# Editing a minibinder against a Tat pathway signal sequence domain protein

The target was a Tat pathway signal sequence domain protein from Rhodobacterales.

Target sequence: MSVRIKPAQALGLVAALLAVTTPAFAQEEGAAPAAPSITVELNNTAQQGDACQLTFLLGHTLDDAIDALVLETVLLTTDGAVDRLTLFDMRDLPASRSRVRQFNVPNLSCASLGQVLINGVATCQGAGLSPAICAGALSLSTRTEIEVLG

Starting minibinder sequence: MIFVFKGKEFPGKVYTRRLRRKKDGKEYINVLFVFPSPDMTEEEAKEMLEELAEQVAKELGEEYKLAEKEVYKLLEGYLLLLMYKKQ

Here is the predicted structure of the unmutated complex.
């Protein structure tokens, strides 16, 4: 055994493996001060010929516009295999407004798309921004049956 | 999470999903390890895959057997994919 997880973080692996069997419990989350967030919602998928069109709804709580945002994404099949690695160029995101961004992913059946992993931020430009800062601010969701991971 | 392998530290994330494959109707546990570390080599990724596959098998128990393991190169680092078939 030559791979070890540092003790303070080892509970993450066990918790991930046990999550599907725990009974539901009520938990009140205390309101923290609003941290800056960049919201990325997979809003819809639609088959467009041989392409699967992915529709994302994006927004953020920063005071200034995000001038460029590019996400590194891994598409996973319903069988759990990796379909492809791709970049989604979300372009600019103005302050105080949501944006819809659509991508036609060629040679992909929407029915075969199981999960979308937002692996990281390849580009994030704006006042005080970097890929690392933006990655830490991501808040991911889906309105579809396709899970968004990240 | 911080993974330690051969004296090196690799930040990483783990994602676990239960899924049922349509091809055979069987249940699987899919485990993804993502290491966004530019310092990780392909050989390290492959060796870590072997070690992590064994560790996850122990955690899941005899009800599951390893069916697939793969390494994928990311822009920086590697994604390690494991599939365990429910017996």
């Amino acid at each position: 055994m030559s791979v070890r997880i540092k003790p303070a973080q080892a509970l993450g692996l066990v918790a991930a493996l046990l999550a599907v069997t725990t009974p539901a419990f009520a938990q009140e989350e205390g309101a923290a001060p609003a941290a800056p967030s960049i919201t990325v919602e997979l809003n819809n998928t639609a088959q467009q010929g041989d392409a699967c069109q992915l529709t994302f709804l994006l927004g953020h709580t920063l005071d200034d516009a995000i001038d460029a945002l590019v996400l590194e994404t891994v598409l996973l099949t319903t069988d759990g295999a990796v379909d492809r690695l791709t970049l989604f160029d979300m372009r600019d995101l103005p302050a105080s407004r949501s944006r819809v961004r659509q991508f036609n992913v060629p040679n992909l059946s929407c029915a075969s798309l199981g999960q979308v992993l937002i692996n990281g931020v390849a580009t994030c430009q704006g006042a005080g921004l970097s890929p690392a800062i933006c990655a830490g601010a991501l808040s991911l969701s889906t309105r579809t049956e396709i899970e968004v991971l990240g | 999470m911080i993974f330690v392998f051969k004296g090196k530290e690799f930040p990483g994330k783990v994602y676990t999903r239960r899924l049922r494959r349509k091809k055979d109707g069987k249940e699987y546990i899919n485990v993804l390890f993502v290491f966004p570390s530019p310092d990780m080599t392909e050989e390290e990724a492959k060796e870590m895959l072997e070690e992590l596959a064994e560790q996850v098998a122990k955690e899941l128990g005899e009800e599951y057997k390893l069916a697939e393991k793969e390494v994928y190169k990311l822009l920086e680092g590697y994604l390690l994919l494991l599939m365990y078939k429910k017996q």

All structures and outcomes below are computed predictions, plausible but untested by experiment.

## Round 1: M1H and Q55M

The binder's first-strand Met1 lay against target Ile5, Gly12 and Leu13, while its helical Gln55 hydrogen-bonded to the backbone of target Val3. With M1H and Q55M introduced, predicted affinity held steady, so the starting design remained the parent, the best design so far.

His1 lost target Ile5 but hydrogen-bonded to the Leu13 backbone, while Met55 could not keep glutamine's bond. Gain and loss may have cancelled.

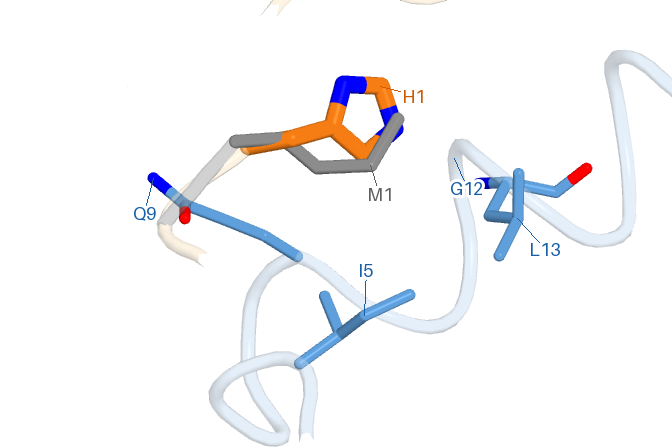
M1H, with the old side chain in gray, the new in orange, and target Ile5, Gln9, Gly12 and Leu13 in blue. Each close-up shows one of several predicted models, with close polar atoms joined by dashes; the description keeps to bonds found in a majority of the models.

## Round 2: L32E and K58E

Leu32, on the binder's third strand, rested against target Leu76; helical Lys58 had no lasting contact. Compared with the parent, the L32E and K58E variant was predicted to bind far worse.

Glu32 hydrogen-bonded to target Gln115 instead of covering Leu76, and the binder shifted. Placing a charge beside a hydrophobic surface probably cost most, although the charge reversal at position 58 may have contributed.

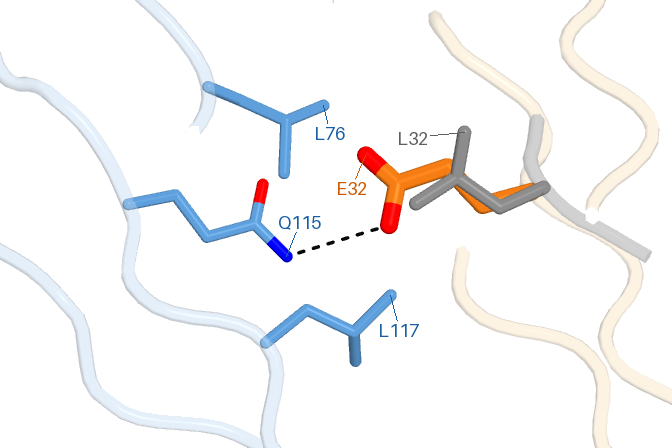
L32E with target Leu76, Gln115 and Leu117, the old binder overlaid on the new pose.

## Round 3: L75A and L81Y

The binder's loop residue Leu75 touched target Glu72 and Leu85, and its fifth-strand Leu81 met target Ala81. With L75A and L81Y, the modelled grip on the target was far weaker.

Ala75 retained a backbone hydrogen bond to target Glu72 but lost the side-chain packing. Tyr81 added target Gly80 and Val82, and the binder moved. Either the space left by alanine or tyrosine's bulk could have been responsible.

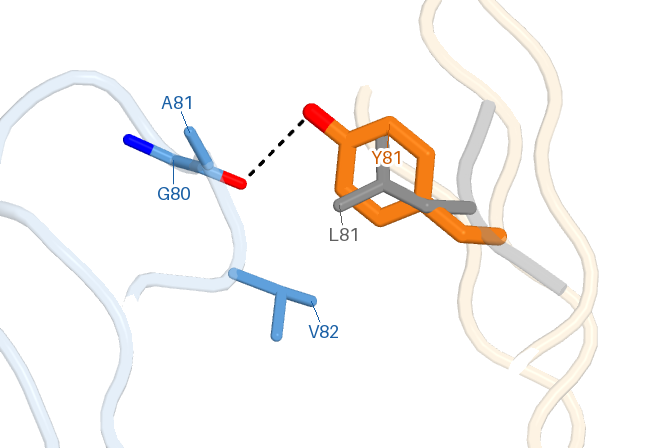
L81Y beside target Gly80, Ala81 and Val82.

## Round 4: I2M and K23L

Binder Ile2 paired backbones with target Lys6 and leaned against it, while loop residue Lys23 grazed target Asp79. The prediction for I2M and K23L was a neutral change.

Met2 kept the pairing and added a backbone hydrogen bond to target Gln9; Leu23 remained peripheral. Backbone bonds need no particular side chain, which may explain the tolerance at position 2.

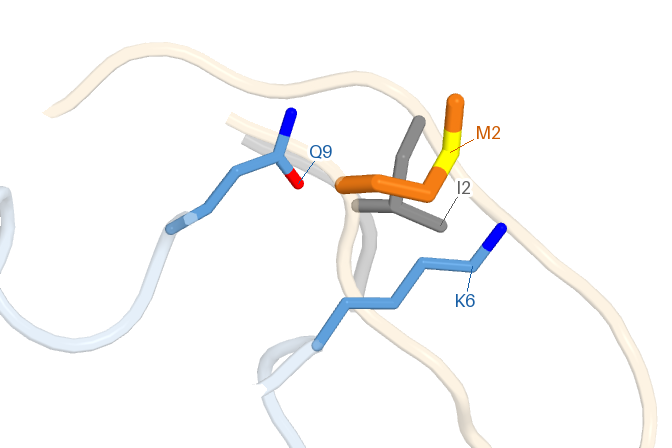
I2M beside target Lys6 and Gln9.

## Round 5: V34L and E51F

The binder's third-strand Val34 brushed target Leu117 and Asn119, and its helical Glu51 lay against target Val3. The V34L and E51F variant kept its predicted affinity.

The longer Leu34 reached target Asn119 more fully, whereas Phe51 found no stable partner. Other contacts with target Val3 also disappeared, suggesting that this end of the target contributed little.

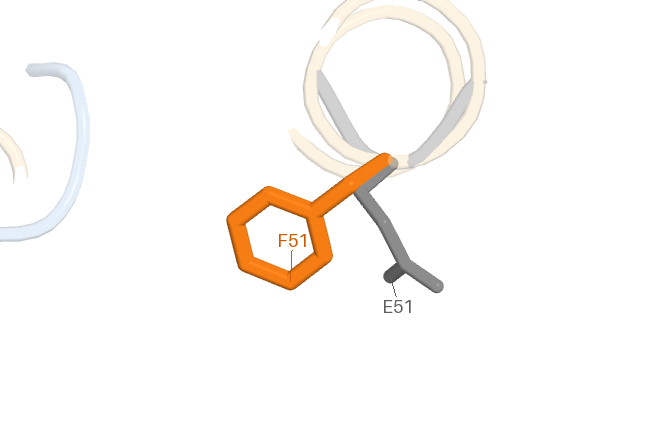
E51F, the old binder overlaid on the new pose, with no target residue near enough to draw.

## Round 6: V34T and Y72H

Binder Val34 sat at the edge of target Leu117 and Asn119, and fourth-strand Tyr72 covered target Val82. With V34T and Y72H introduced, computed affinity rose, and the variant became the parent.

Both new residues kept their predecessors' contacts. Elsewhere, binder Lys6 reached target Met1 and binder Glu51 bonded to the target's Val3 backbone, while binder Leu81 loosened from target Ala81. These changes neither clearly explained the gain nor singled out either edit.

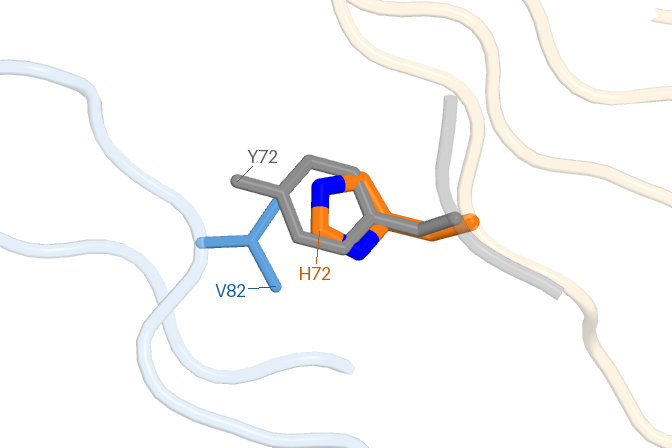
Y72H beside target Val82.

## Round 7: F3L and L19V

Binder Phe3 touched target Ile5, and second-strand Leu19 touched target Asp79. Against the new parent, predicted binding of the F3L and L19V variant was equivalent.

Val19 still reached target Asp79. The smaller Leu3 only skimmed target Arg4 and Ile5, but binder Phe33 and Gln55 now met Ile5, perhaps compensating.

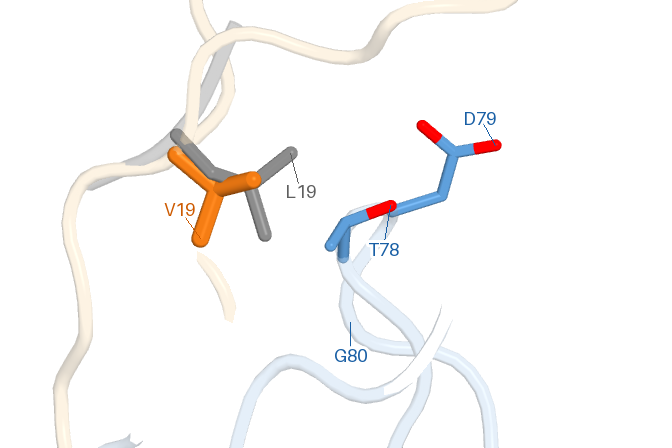
L19V beside target Thr78, Asp79 and Gly80.

## Round 8: K13L and R21K

On the binder's second strand, Lys13 grazed target Gly150, and Arg21 lay along target Asp79, hydrogen-bonding to its backbone. With K13L and R21K, the binder was expected to grip far less well.

Leu13 made no lasting contact, and Lys21 lost the hydrogen bond. Lysine preserves arginine's charge but lacks its reach and branched hydrogen-bond donors, a plausible cause, though losing the charge of Lys13 may also have mattered.

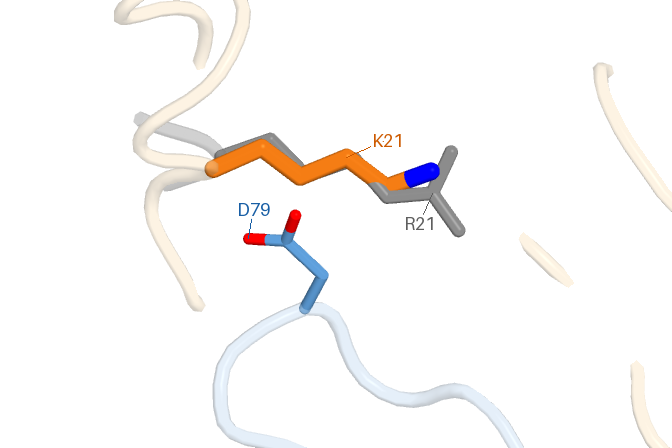
R21K beside target Asp79.

## Round 9: Q55N and H72W

Binder Gln55 bonded to the target's Val3 backbone, and His72 rested on target Val82. Q55N and H72W amounted to a neutral change in predicted binding.

The shorter Asn55 lost its contact, while Trp72 kept target Val82. As in round 1, glutamine's bond appeared dispensable.

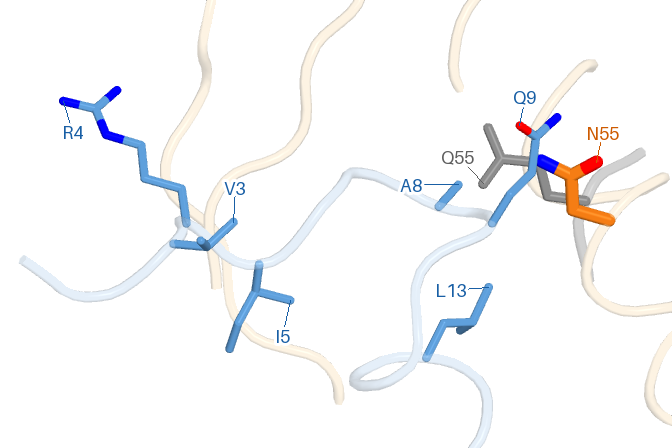
Q55N with target Val3, Arg4, Ile5, Ala8, Gln9 and Leu13.

## Round 10: V56M and L81I

The binder's helical Val56 lightly touched target Leu17, and Leu81 skirted target Gly80, Ala81 and Val82. The V56M and L81I variant lost predicted affinity.

Met56 had no regular partner, and Ile81 remained marginal. The binder shifted, and its Val4 lost backbone pairing with target Arg4. Methionine's length or isoleucine's branching may have disturbed the fit.

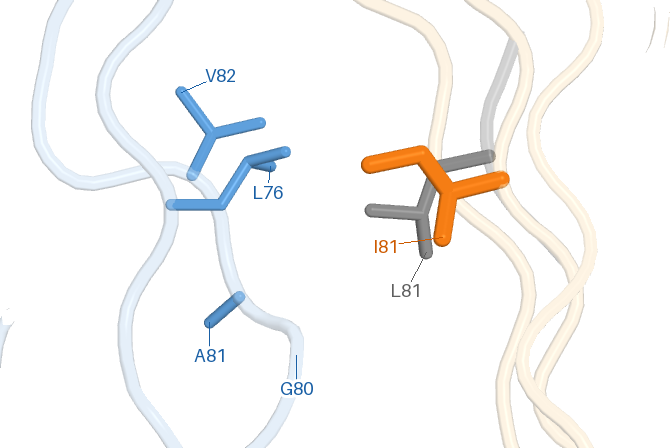
L81I with target Leu76, Gly80, Ala81 and Val82.

## Round 11: R17Q and R18L

On the parent's second strand, Arg17 only brushed target Glu147 and Leu149, and Arg18 had no persistent contact. With R17Q and R18L introduced, modelled affinity held steady.

Gln17 settled against target Gln115, and Leu18 grazed target Val20. Both arginines were probably too loosely engaged for their removal to matter.

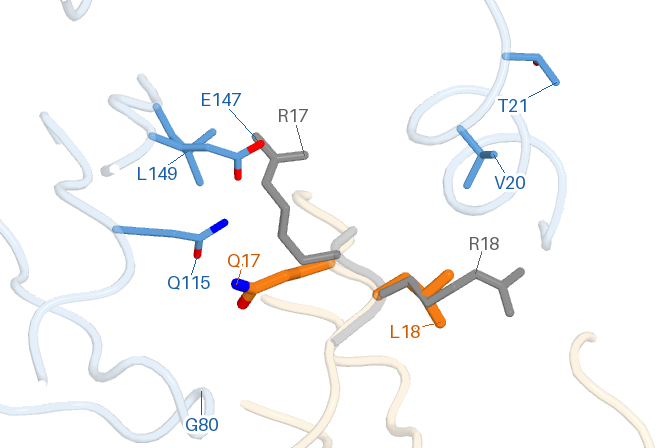
R17Q and R18L with target Val20, Thr21, Gly80, Gln115, Glu147 and Leu149.

## Round 12: V4L and L60I

Binder Val4 touched target Arg4 and Lys6, pairing backbones with Arg4; helical Leu60 had no consistent contact. Computed binding of the V4L and L60I variant was judged equivalent to the parent's.

Neither new residue held the target, and the binder shifted, its Thr34 hydrogen-bonding to target Asn119. The first strand again seemed a minor contributor, unless this bond offset the loss.

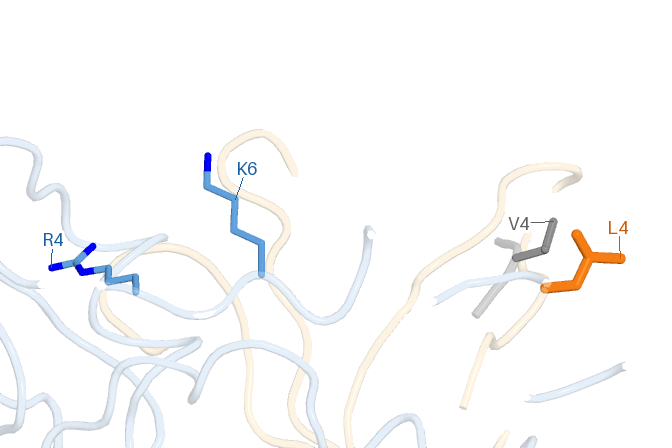
V4L with target Arg4 and Lys6.

## Round 13: T16P and K23S

The binder's second-strand Thr16 lay against target Leu17, and Lys23 scarcely reached target Asp79. With T16P and K23S, the binder was predicted to grip better, and it became the parent.

Pro16 sat against Ala16 and Val20 of the target helix, a nonpolar surface suited to its ring. Ser23 hydrogen-bonded to target Asp79 through both backbone and hydroxyl. Binder Arg21 gained a salt bridge to the same aspartate, and binder Lys22 met target Thr78. Either site could have supplied the gain.

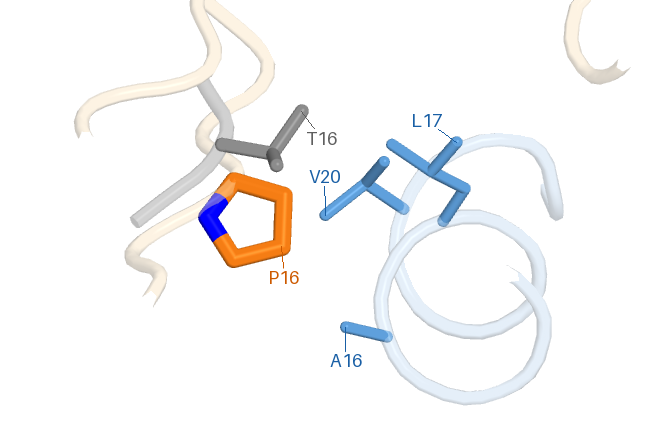
T16P beside target Ala16, Leu17 and Val20.

## Round 14: R20E and L75I

The binder's second-strand Arg20 grazed target Thr78, while Leu75 touched target Glu72 and Leu87. The computed verdict on R20E and L75I was neutral.

Both replacements preserved these contacts, although binder Arg21 lost its salt bridge. Unlike alanine, isoleucine was apparently large enough to fill leucine's place.

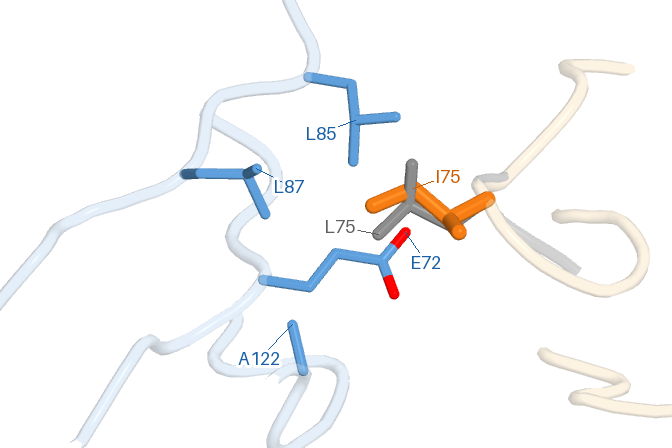
L75I with target Glu72, Leu85, Leu87 and Ala122.

## Round 15: Y15H and P16V

Binder Tyr15 spanned target Leu117, Leu149 and Gly150, and neighbouring Pro16 met target Ala16 and Val20. The Y15H and P16V variant lost much of its predicted affinity.

The smaller His15 no longer reached target Leu117, and Val16 lost hold of the target helix. Giving up two hydrophobic contacts probably explained the fall, though their shares could not be separated.

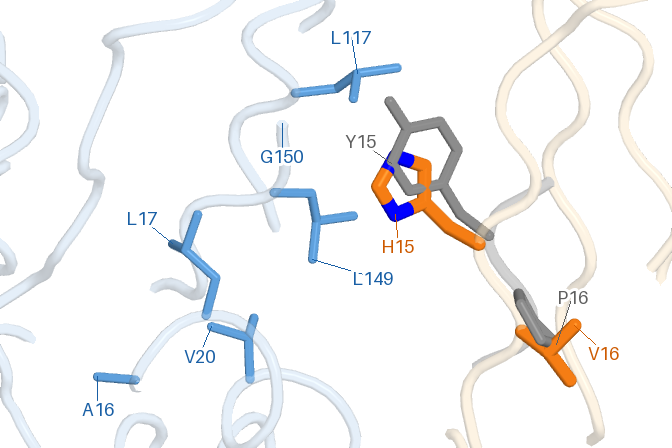
Y15H and P16V with target Ala16, Leu17, Val20, Leu117, Leu149 and Gly150.

## Round 16: K22E and L74H

In the binder's loops, Lys22 touched target Thr78 and hydrogen-bonded to Asp79 and the Ala111 backbone, while Leu74 lay against target Leu85 and Asn119. With K22E and L74H introduced, predicted affinity fell sharply.

Glu22 lost the bond to target Ala111 and brought negative charge near Asp79. His74 kept its partners, but binder Leu75 lost target Leu87 and its bond to Glu72, and binder Leu32 left target Leu76. Charge repulsion, a polar ring unsettling hydrophobic packing, or both may have been responsible.

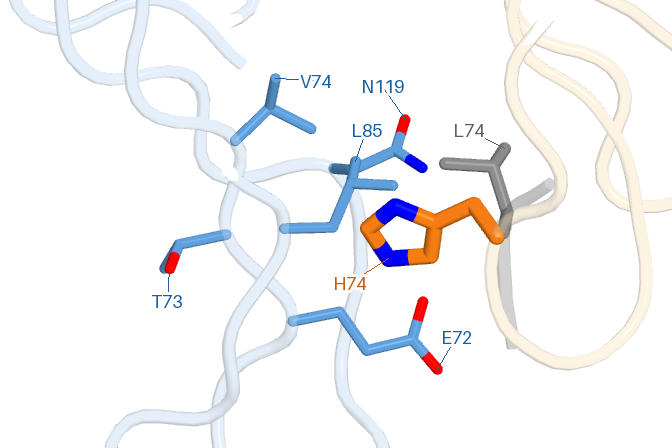
L74H with target Glu72, Thr73, Val74, Leu85 and Asn119.

## The final design and the target's preferences

The best design overall came from round 13 and carried T16P, K23S, V34T and Y72H. It was predicted to bind better than the start, with a confidently modelled interface.

Final sequence: MIFVFKGKEFPGKVYPRRLRRKSDGKEYINVLFTFPSPDMTEEEAKEMLEELAEQVAKELGEEYKLAEKEVHKLLEGYLLLLMYKKQ

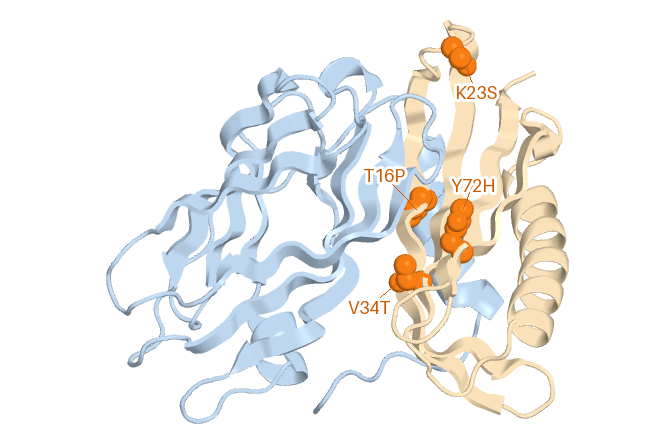
The final complex, with the target in pale blue, the binder in pale orange, and side chains that differ from the start as orange spheres.

Because edits came in pairs, preferences at single positions remain inferences. The predictions favored hydrophobic cover of the target's strands: binder Tyr15 on target Leu117 and Leu149, Leu32 on target Leu76, Leu74 on target Leu85, and leucine or isoleucine at position 75 near target Leu87. Proline suited binder position 16 against the target helix, and histidine or tryptophan suited position 72 over target Val82, alongside threonine at 34.

Around target Asp79, the predictions favored hydrogen-bond donors and positive charge, supplied by binder Arg21, Lys22 and Ser23. The binder's first four residues and positions 51 and 55 tolerated change. The predictions disfavored variants with glutamate at binder position 22 or 32, smaller side chains at 15 or 75, valine at 16, lysine at 21, histidine at 74, or tyrosine or isoleucine at 81.